Substitutions in a nanobody designed against a Paenibacillus DUF3168 protein

The target was a DUF3168 domain-containing protein from Paenibacillus.

Target sequence: MSVIDDMVEIEAYIKALFPAAITGKQVIDEQPPANSFYIRMLNEDRETETRYHFRIDRTYQIVHFAERPDTVLANMQTIGDAVYQNEHIGPIRINGFSVSQPTMTENDLFVIIGILDTSIRQARAQETYPKINHIGVRRI

Starting nanobody, numbered sequentially along the chain: QVQLQESGGGLVQPGGSLRLSCAASGSGFSSYYFGWYRQPPGKQREWVATIVGDTFKRYADSVKGRFAISRDNAKNTVYLQMNDLKPEDTAVYYCNAHRRRDESWGQGTQVTVSS

Computed backbone of the complex, before any changes:
Amino acid sequence: MSVIDDMVEIEAYIKALFPAAITGKQVIDEQPPANSFYIRMLNEDRETETRYHFRIDRTYQIVHFAERPDTVLANMQTIGDAVYQNEHIGPIRINGFSVSQPTMTENDLFVIIGILDTSIRQARAQETYPKINHIGVRRI
Amino acid sequence: QVQLQESGGGLVQPGGSLRLSCAASGSGFSSYYFGWYRQPPGKQREWVATIVGDTFKRYADSVKGRFAISRDNAKNTVYLQMNDLKPEDTAVYYCNAHRRRDESWGQGTQVTVSS
């Protein structure tokens, strides 16, 4: 599952929780509107679990803007409660969610950042042998 | 993509109760986020309730404590239990399902609350 697919899943999840919110992916508007959420990919790591499988760990940032500091905090708490209750966003396994303190922006909004730790387990690609001509190889 | 059909609307007195159903056909019911919206006469459609996963539920302030959303994955159906109905609850109620690039709306069911 790609980074783009993950961000689309996370965006759909946020729109389900906050149907009136404005959402965006990766690029934050220069003047973000109140009641907006942005999903950004911060980091991807791959770790060997077995010789046949590896784990892909991705860290996503959820950036939320609103007019009041208690609003951004409450909305991030709603996201935190939802992910801990379900432990998934669609097919994405959620390993952790952490939230910053609200900070005032230059546009008289408050911003808060949620960090979403995700993982997937993926089979290793097998070395692909060139297709030999199976009919000819059978000595006919 | 799912197809949605609402049912259970009707005429009810203030203080009464109704239960709306949203039957979903197609594949992938359990992967969709479901919500209820309503359009009062002469007004824009407004959000009423959402269910995320099996158990995480959110409500508009105007219906909190009176309405309850639920889902039955075995029957591919989402419900809206509406209690203590008020004339302000008069609207066409729509079921919504969305996931990623998919969004589906039902045709709506009329709820009328009048004395």

All structures and binding effects described here were predicted computationally rather than measured.

Design 1 introduced p.Phe56Ser in nanobody CDR2 and ranked lower than the parent sequence. The phenylalanine had rested against target Leu17, Thr78, Asp81 and Ala82, whereas serine reached only Ala82. The neighboring hydrogen bond from nanobody Thr55 to target Gln85 also disappeared. Serine was probably too small to cover this patch, and Phe56 was kept.

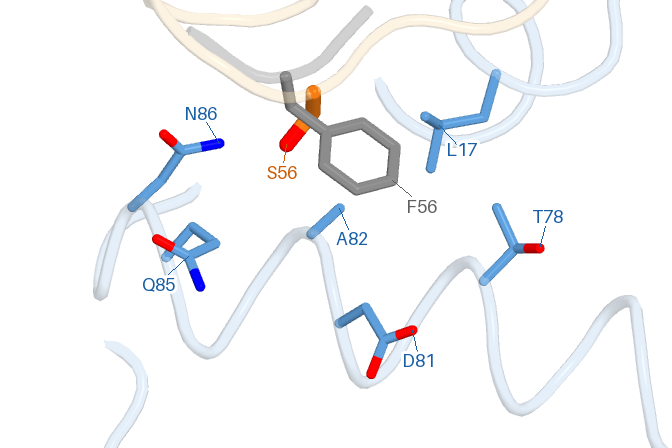
The p.Phe56Ser site with target Leu17, Thr78, Asp81 and Ala82; in close-ups, the old side chain is gray, the new one orange and target residues blue. In every panel, a dashed line is a polar contact in that particular model; only those that persist from model to model count as bonds in the text.

Design 2 placed p.Phe56Arg at the same position and ranked far lower. No reliable binding arrangement emerged, so the arginine's contacts could not be assigned. Although target Asp81 offered an opposite charge, a flexible, charged side chain was apparently a poor replacement for the flat, nonpolar ring.

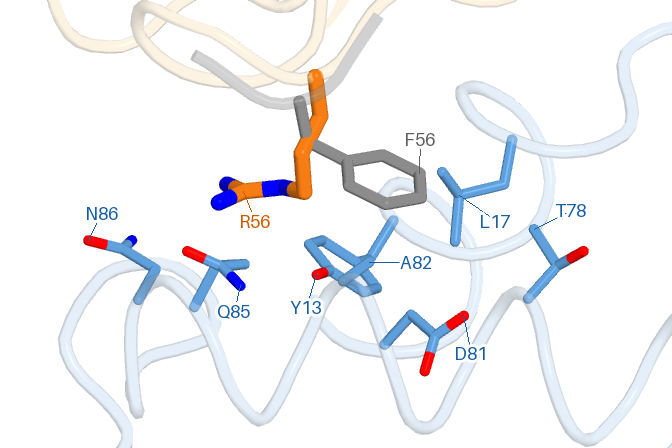
The p.Phe56Arg site with target Leu17, Thr78, Asp81, Ala82 and Gln85.

In design 3, p.Tyr33Glu in CDR1 was combined with p.His98Tyr in CDR3, and the modelled interface deteriorated sharply. In the parent, Tyr33 lay against target Ala12, Tyr13 and Ala16, while His98 touched both alanines and hydrogen-bonded to the Ala12 backbone. The variant's placement was uncertain. Either a charge on this largely nonpolar helix face or a larger ring at position 98 could have been responsible.

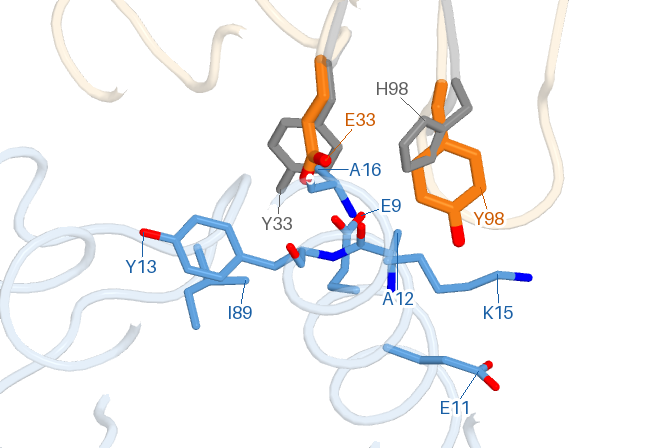
The p.Tyr33Glu and p.His98Tyr variant laid onto the parent's pose, with target Ala12, Tyr13 and Ala16.

Design 4 carried p.Arg100Trp in CDR3 and ranked well below the parent sequence. Arginine had lain along target Asp5, Val8 and Glu9, forming salt bridges with both acidic residues. Tryptophan still touched Asp5 and Val8 but could not pair with their neighboring charges. The lost salt bridges, a rigid ring on an acidic surface, or both might have explained the decline.

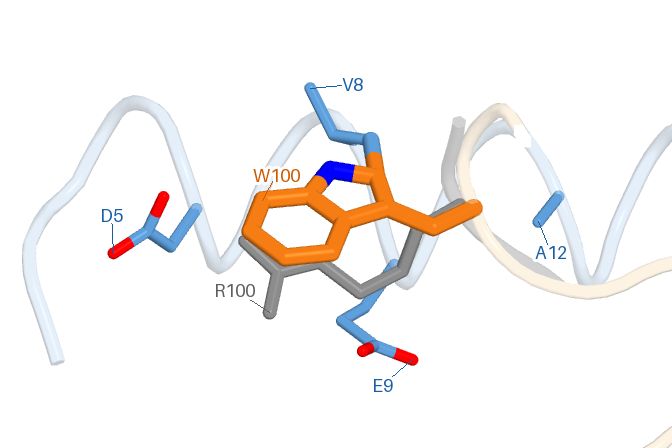
The p.Arg100Trp site with target Asp5, Val8, Glu9 and Ala12.

With p.Tyr33Leu and the CDR2 substitution p.Thr55Ile, design 5 showed a large deterioration of the modelled interface. The nanobody could not be positioned with confidence. Leucine lacked the broad ring that had covered target Ala12, Tyr13 and Ala16, and isoleucine lacked the hydroxyl group for hydrogen bonding to target Gln85. Their separate effects were unresolved, and the starting nanobody remained the parent.

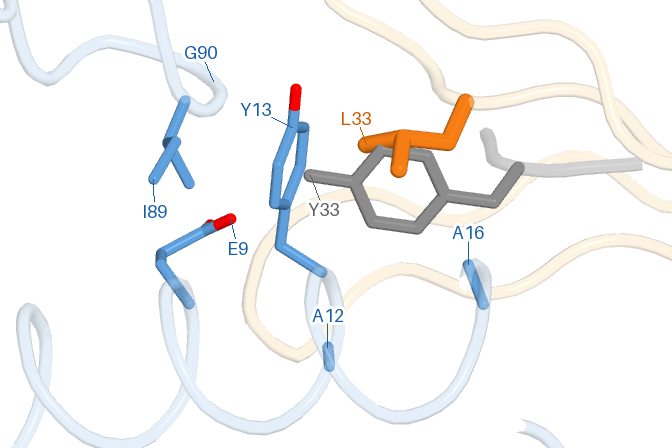
The p.Tyr33Leu site with target Ala12, Tyr13 and Ala16.

Design 6 paired p.Ser31Lys in CDR1 with p.Arg100Gly and ranked higher. Neither serine nor lysine at position 31 made a persistent contact, and Gly100 only grazed target Val8, Glu9 and Ala12, giving up the salt bridges. The contacts therefore did not explain the gain, which could not be assigned to either substitution. Glycine may have allowed CDR3 to settle more easily; its tolerance suggested that bulk had contributed to the tryptophan result. This design became the parent sequence.

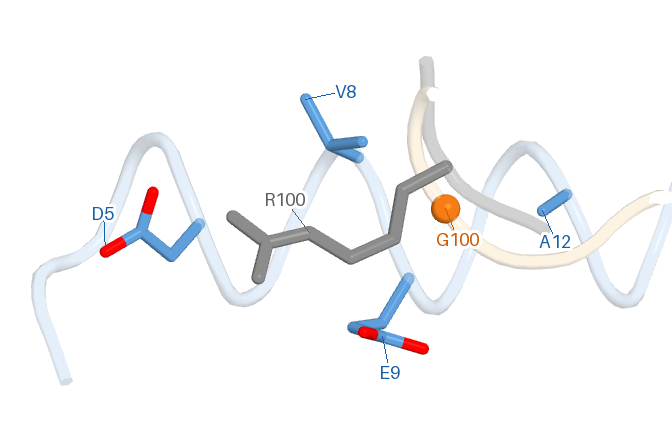
The p.Arg100Gly site with target Asp5, Val8, Glu9 and Ala12.

Design 7 combined p.His98Val with the reversion p.Gly100Arg, and the modelled interface deteriorated. Arg100 regained its salt bridges to target Asp5 and Glu9, but nanobody Arg99 lost its own to Glu9. Valine retained neither histidine's packing against target Ala12 and Ala16 nor its backbone hydrogen bond, perhaps because it was too short. The restored charge pairs were not enough to favor this combination, and neither substitution was kept.

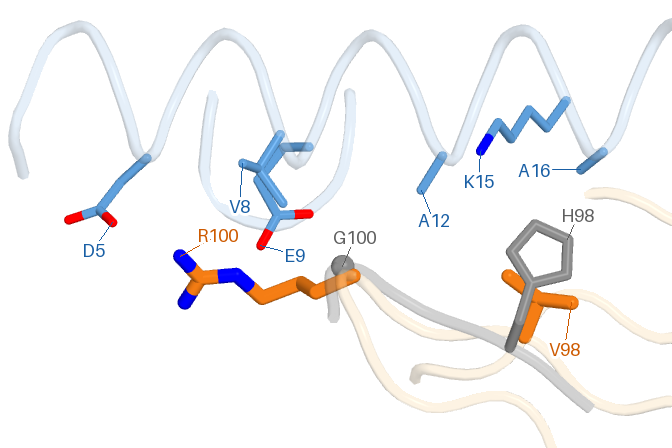
The p.Gly100Arg and p.His98Val sites with target Asp5, Glu9, Ala12 and Ala16.

Design 8, containing p.Phe56Val and p.Arg58Asp in CDR2, ranked far lower and yielded no dependable model of the complex. In the parent, Arg58 had hydrogen-bonded to the backbone of target Leu17 and lain against Leu17, Phe18 and Thr78, beside the patch covered by Phe56. Aspartate is shorter and cannot normally donate a hydrogen bond to a backbone carbonyl. Shrinking both nanobody residues plausibly removed much of the support on this side.

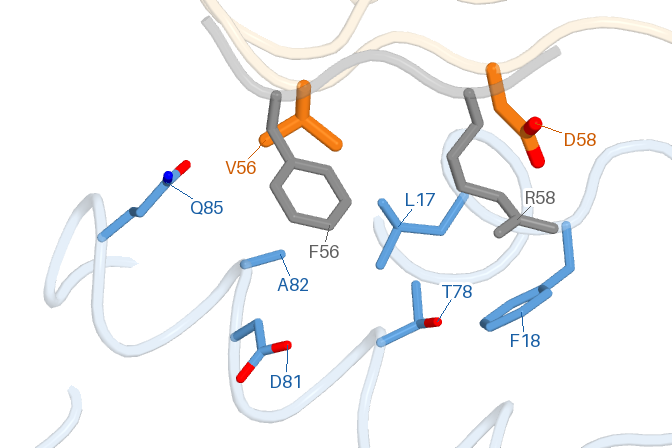
The p.Phe56Val and p.Arg58Asp sites with target Leu17, Phe18, Thr78, Asp81 and Ala82.

The modelled interface deteriorated markedly in design 9, which carried p.Thr50Arg in CDR2 and p.His98Phe. Thr50 had touched target Ala16 and hydrogen-bonded to its backbone, and His98 had contacted the same alanine. The variant had no well-defined binding position. Enlarging both side chains may have crowded this close approach to the helix, although either alone could have been responsible.

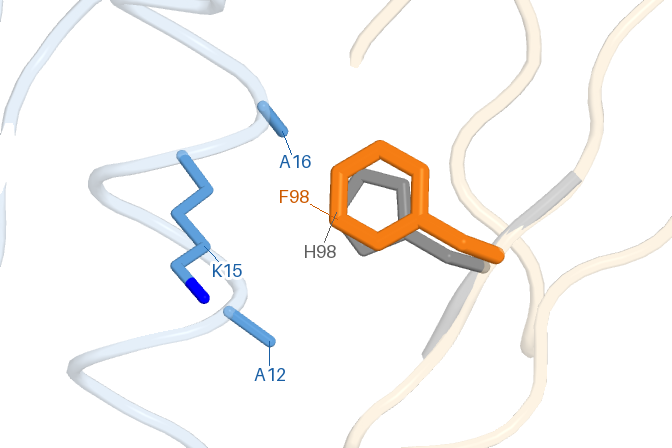
The p.His98Phe site with target Ala12, Lys15 and Ala16.

Design 10 introduced p.Arg99Ala in CDR3, and the modelled interface improved. Arginine had formed a salt bridge with target Glu9 and touched Gly90, whereas alanine made no lasting contact. The gain was thus not evident from the contacts. One possibility was that the salt bridge did not repay the cost of ordering and partly desolvating a long, charged side chain. Ala99 joined Lys31 and Gly100 in the parent sequence.

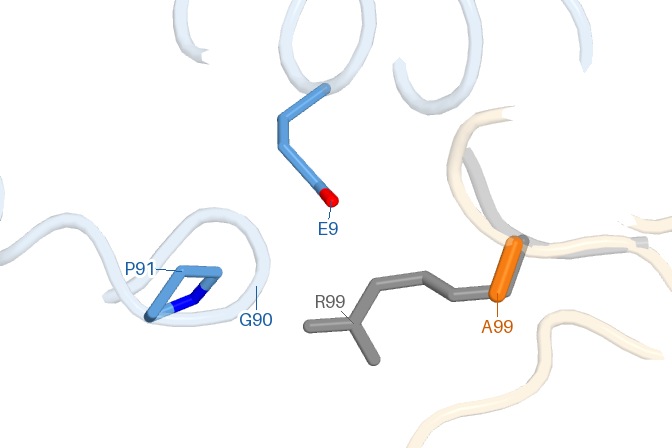
The p.Arg99Ala site with target Glu9, Gly90 and Pro91.

Design 11 brought together p.Thr50Leu and p.Phe56Lys and ranked much lower. Its orientation on the target was uncertain. Leucine could not reproduce the Thr50 hydrogen bond to target Ala16, and lysine replaced the ring over target Leu17 and Ala82 with a charged chain. The result resembled that of arginine at position 56, but did not separate the substitutions.

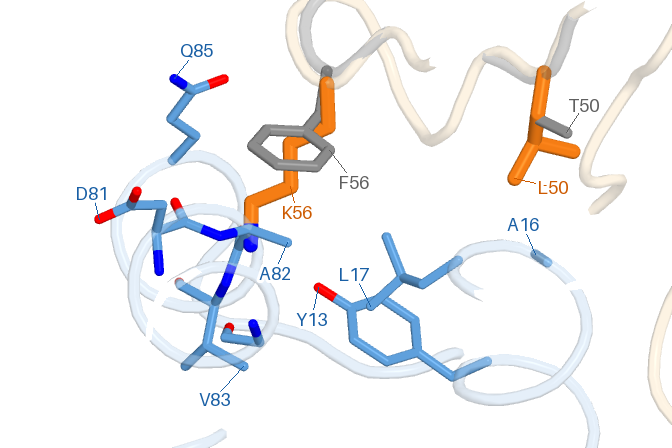
The p.Thr50Leu and p.Phe56Lys variant laid onto the parent's pose, with target Ala16, Leu17, Asp81 and Ala82.

Design 12 carried p.Thr50Ile alone and ranked below the parent sequence. Isoleucine only brushed target Ala16 and Pro19, and the hydrogen bond to the Ala16 backbone was gone. Nanobody Arg58 also lost its packing against target Leu17 and Thr78. Threonine's small size and hydroxyl group therefore appeared to help seat this part of CDR2, consistent with the designs containing arginine or leucine here.

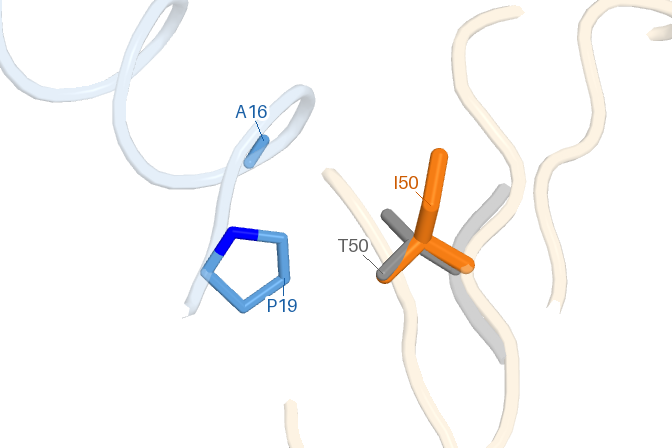
The p.Thr50Ile site with target Ala16 and Pro19.

With p.Val52Ile in CDR2, design 13 left the ranking essentially unchanged. Valine contacted target Tyr13 and Leu17 in the parent, and isoleucine preserved these contacts while also reaching Ala16. This nonpolar site seemed to accommodate the extra carbon without benefiting from it, and Val52 was retained.

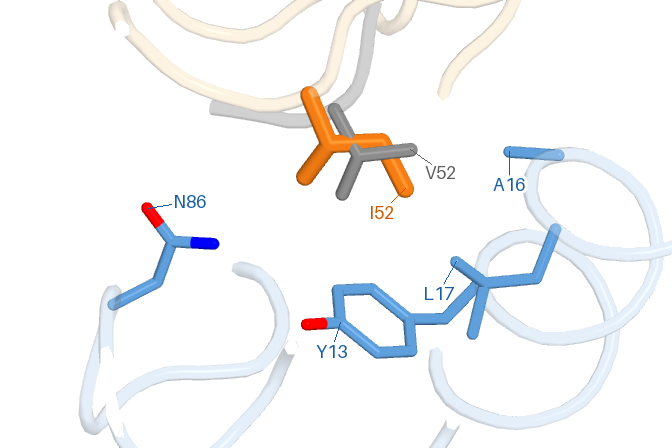
The p.Val52Ile site with target Tyr13, Ala16 and Leu17.

Design 14 combined p.Ser30Ala in CDR1 with p.His98Leu, and the modelled interface improved. Position 30 had no consistent contact before or after. Leucine maintained the packing against target Ala12 and Ala16 without histidine's hydrogen bond, which was evidently dispensable in this combination. A medium-sized nonpolar side chain plausibly suited the alanine methyl groups, although a contribution from Ala30 could not be excluded. Both substitutions were carried forward.

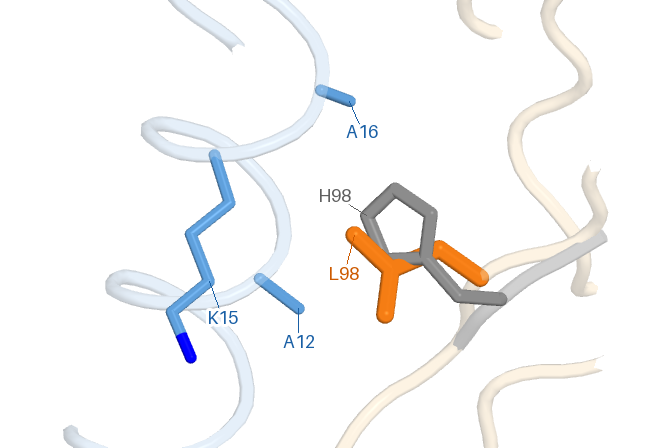
The p.His98Leu site with target Ala12, Lys15 and Ala16.

Design 15, with p.Phe56Val and p.Leu98Ile, ranked lower than this new parent. Phe56 had spanned target Leu17, Thr78, Asp81, Ala82 and Gln85, but valine reached only Ala82 and Gln85. Ile98 kept its contact with target Ala12 and lost Ala16. Both replacements branch close to the backbone and probably lacked the necessary reach, though their individual costs were unknown.

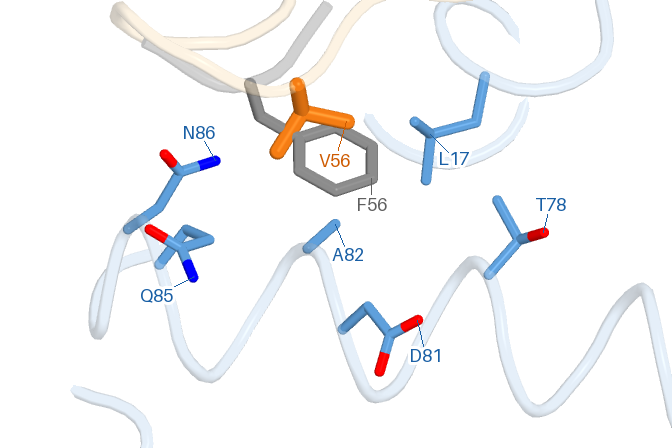
The p.Phe56Val site with target Leu17, Thr78, Asp81, Ala82 and Gln85.

Design 16 introduced p.Val52Lys and p.Gly100Phe, and the modelled interface deteriorated greatly. The nanobody adopted a different pose, in which Lys52 made no steady contact in place of valine's packing against target Tyr13 and Leu17. Phe100 lay against target Ile4, Met7, Val8 and Lys25, and formed a backbone hydrogen bond with Lys25. A charge at the nonpolar site, a bulky ring in CDR3, or both may have displaced the nanobody. Neither substitution was retained.

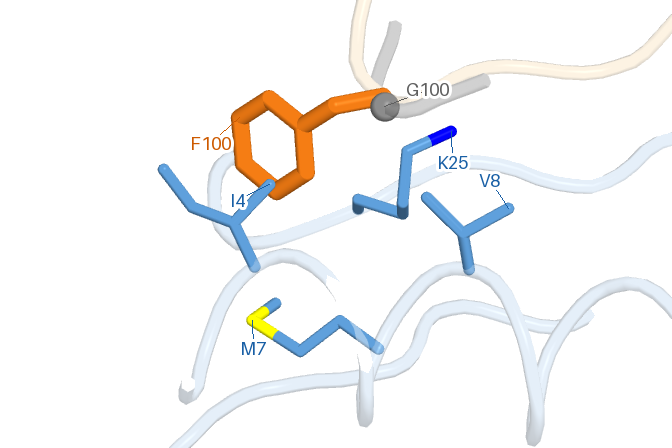
The p.Gly100Phe site, with the parent nanobody laid onto the new pose, beside target Ile4, Met7, Val8 and Lys25.

Design 14 was the best overall, ranking far higher than the starting nanobody with a confidently predicted interface. It contained p.Ser30Ala, p.Ser31Lys, p.His98Leu, p.Arg99Ala and p.Arg100Gly.

Final nanobody sequence: QVQLQESGGGLVQPGGSLRLSCAASGSGFAKYYFGWYRQPPGKQREWVATIVGDTFKRYADSVKGRFAISRDNAKNTVYLQMNDLKPEDTAVYYCNALAGRDESWGQGTQVTVSS

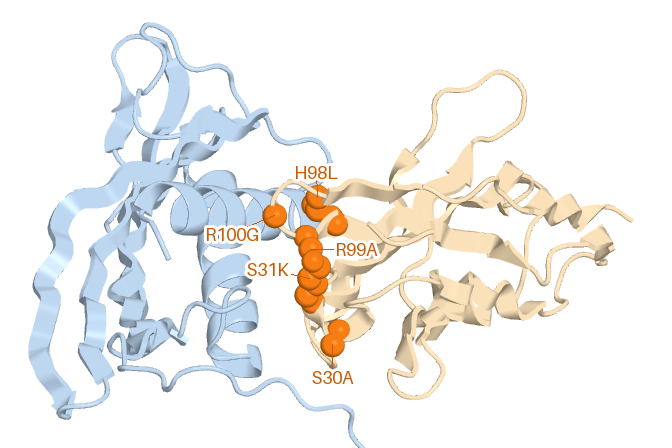
The final complex, with the target in pale blue, the nanobody in pale orange and side chains that differ from the start as orange spheres.

Overall, the predictions favored close, largely nonpolar coverage of the target helix bearing Ala12, Tyr13, Ala16 and Leu17. Nanobody Tyr33 supplied an aromatic ring and Leu98 a medium-sized aliphatic side chain, although both positions were varied only alongside others. Position 52 accepted valine or isoleucine. Phe56 bridged target Leu17 and the helical surface from Thr78 to Gln85, and every design with a smaller or charged residue there ranked lower. The small hydroxyl-bearing Thr50 and the long donor Arg58 hydrogen-bonded to the target backbone at Ala16 and Leu17, respectively. At the edges, nanobody framework residues Tyr37 and Trp47 rested against target Pro19, and nanobody Arg101 against target Val8; none of these was varied.

At nanobody positions 99 and 100, the predictions favored small residues, even at the expense of salt bridges to target Asp5 and Glu9. They disfavored larger replacements for Thr50 and designs with bulky aromatic rings at 98 or 100, valine or isoleucine at 98, or charges at 33 or 52, with the caveat that most of these were assessed in pairs.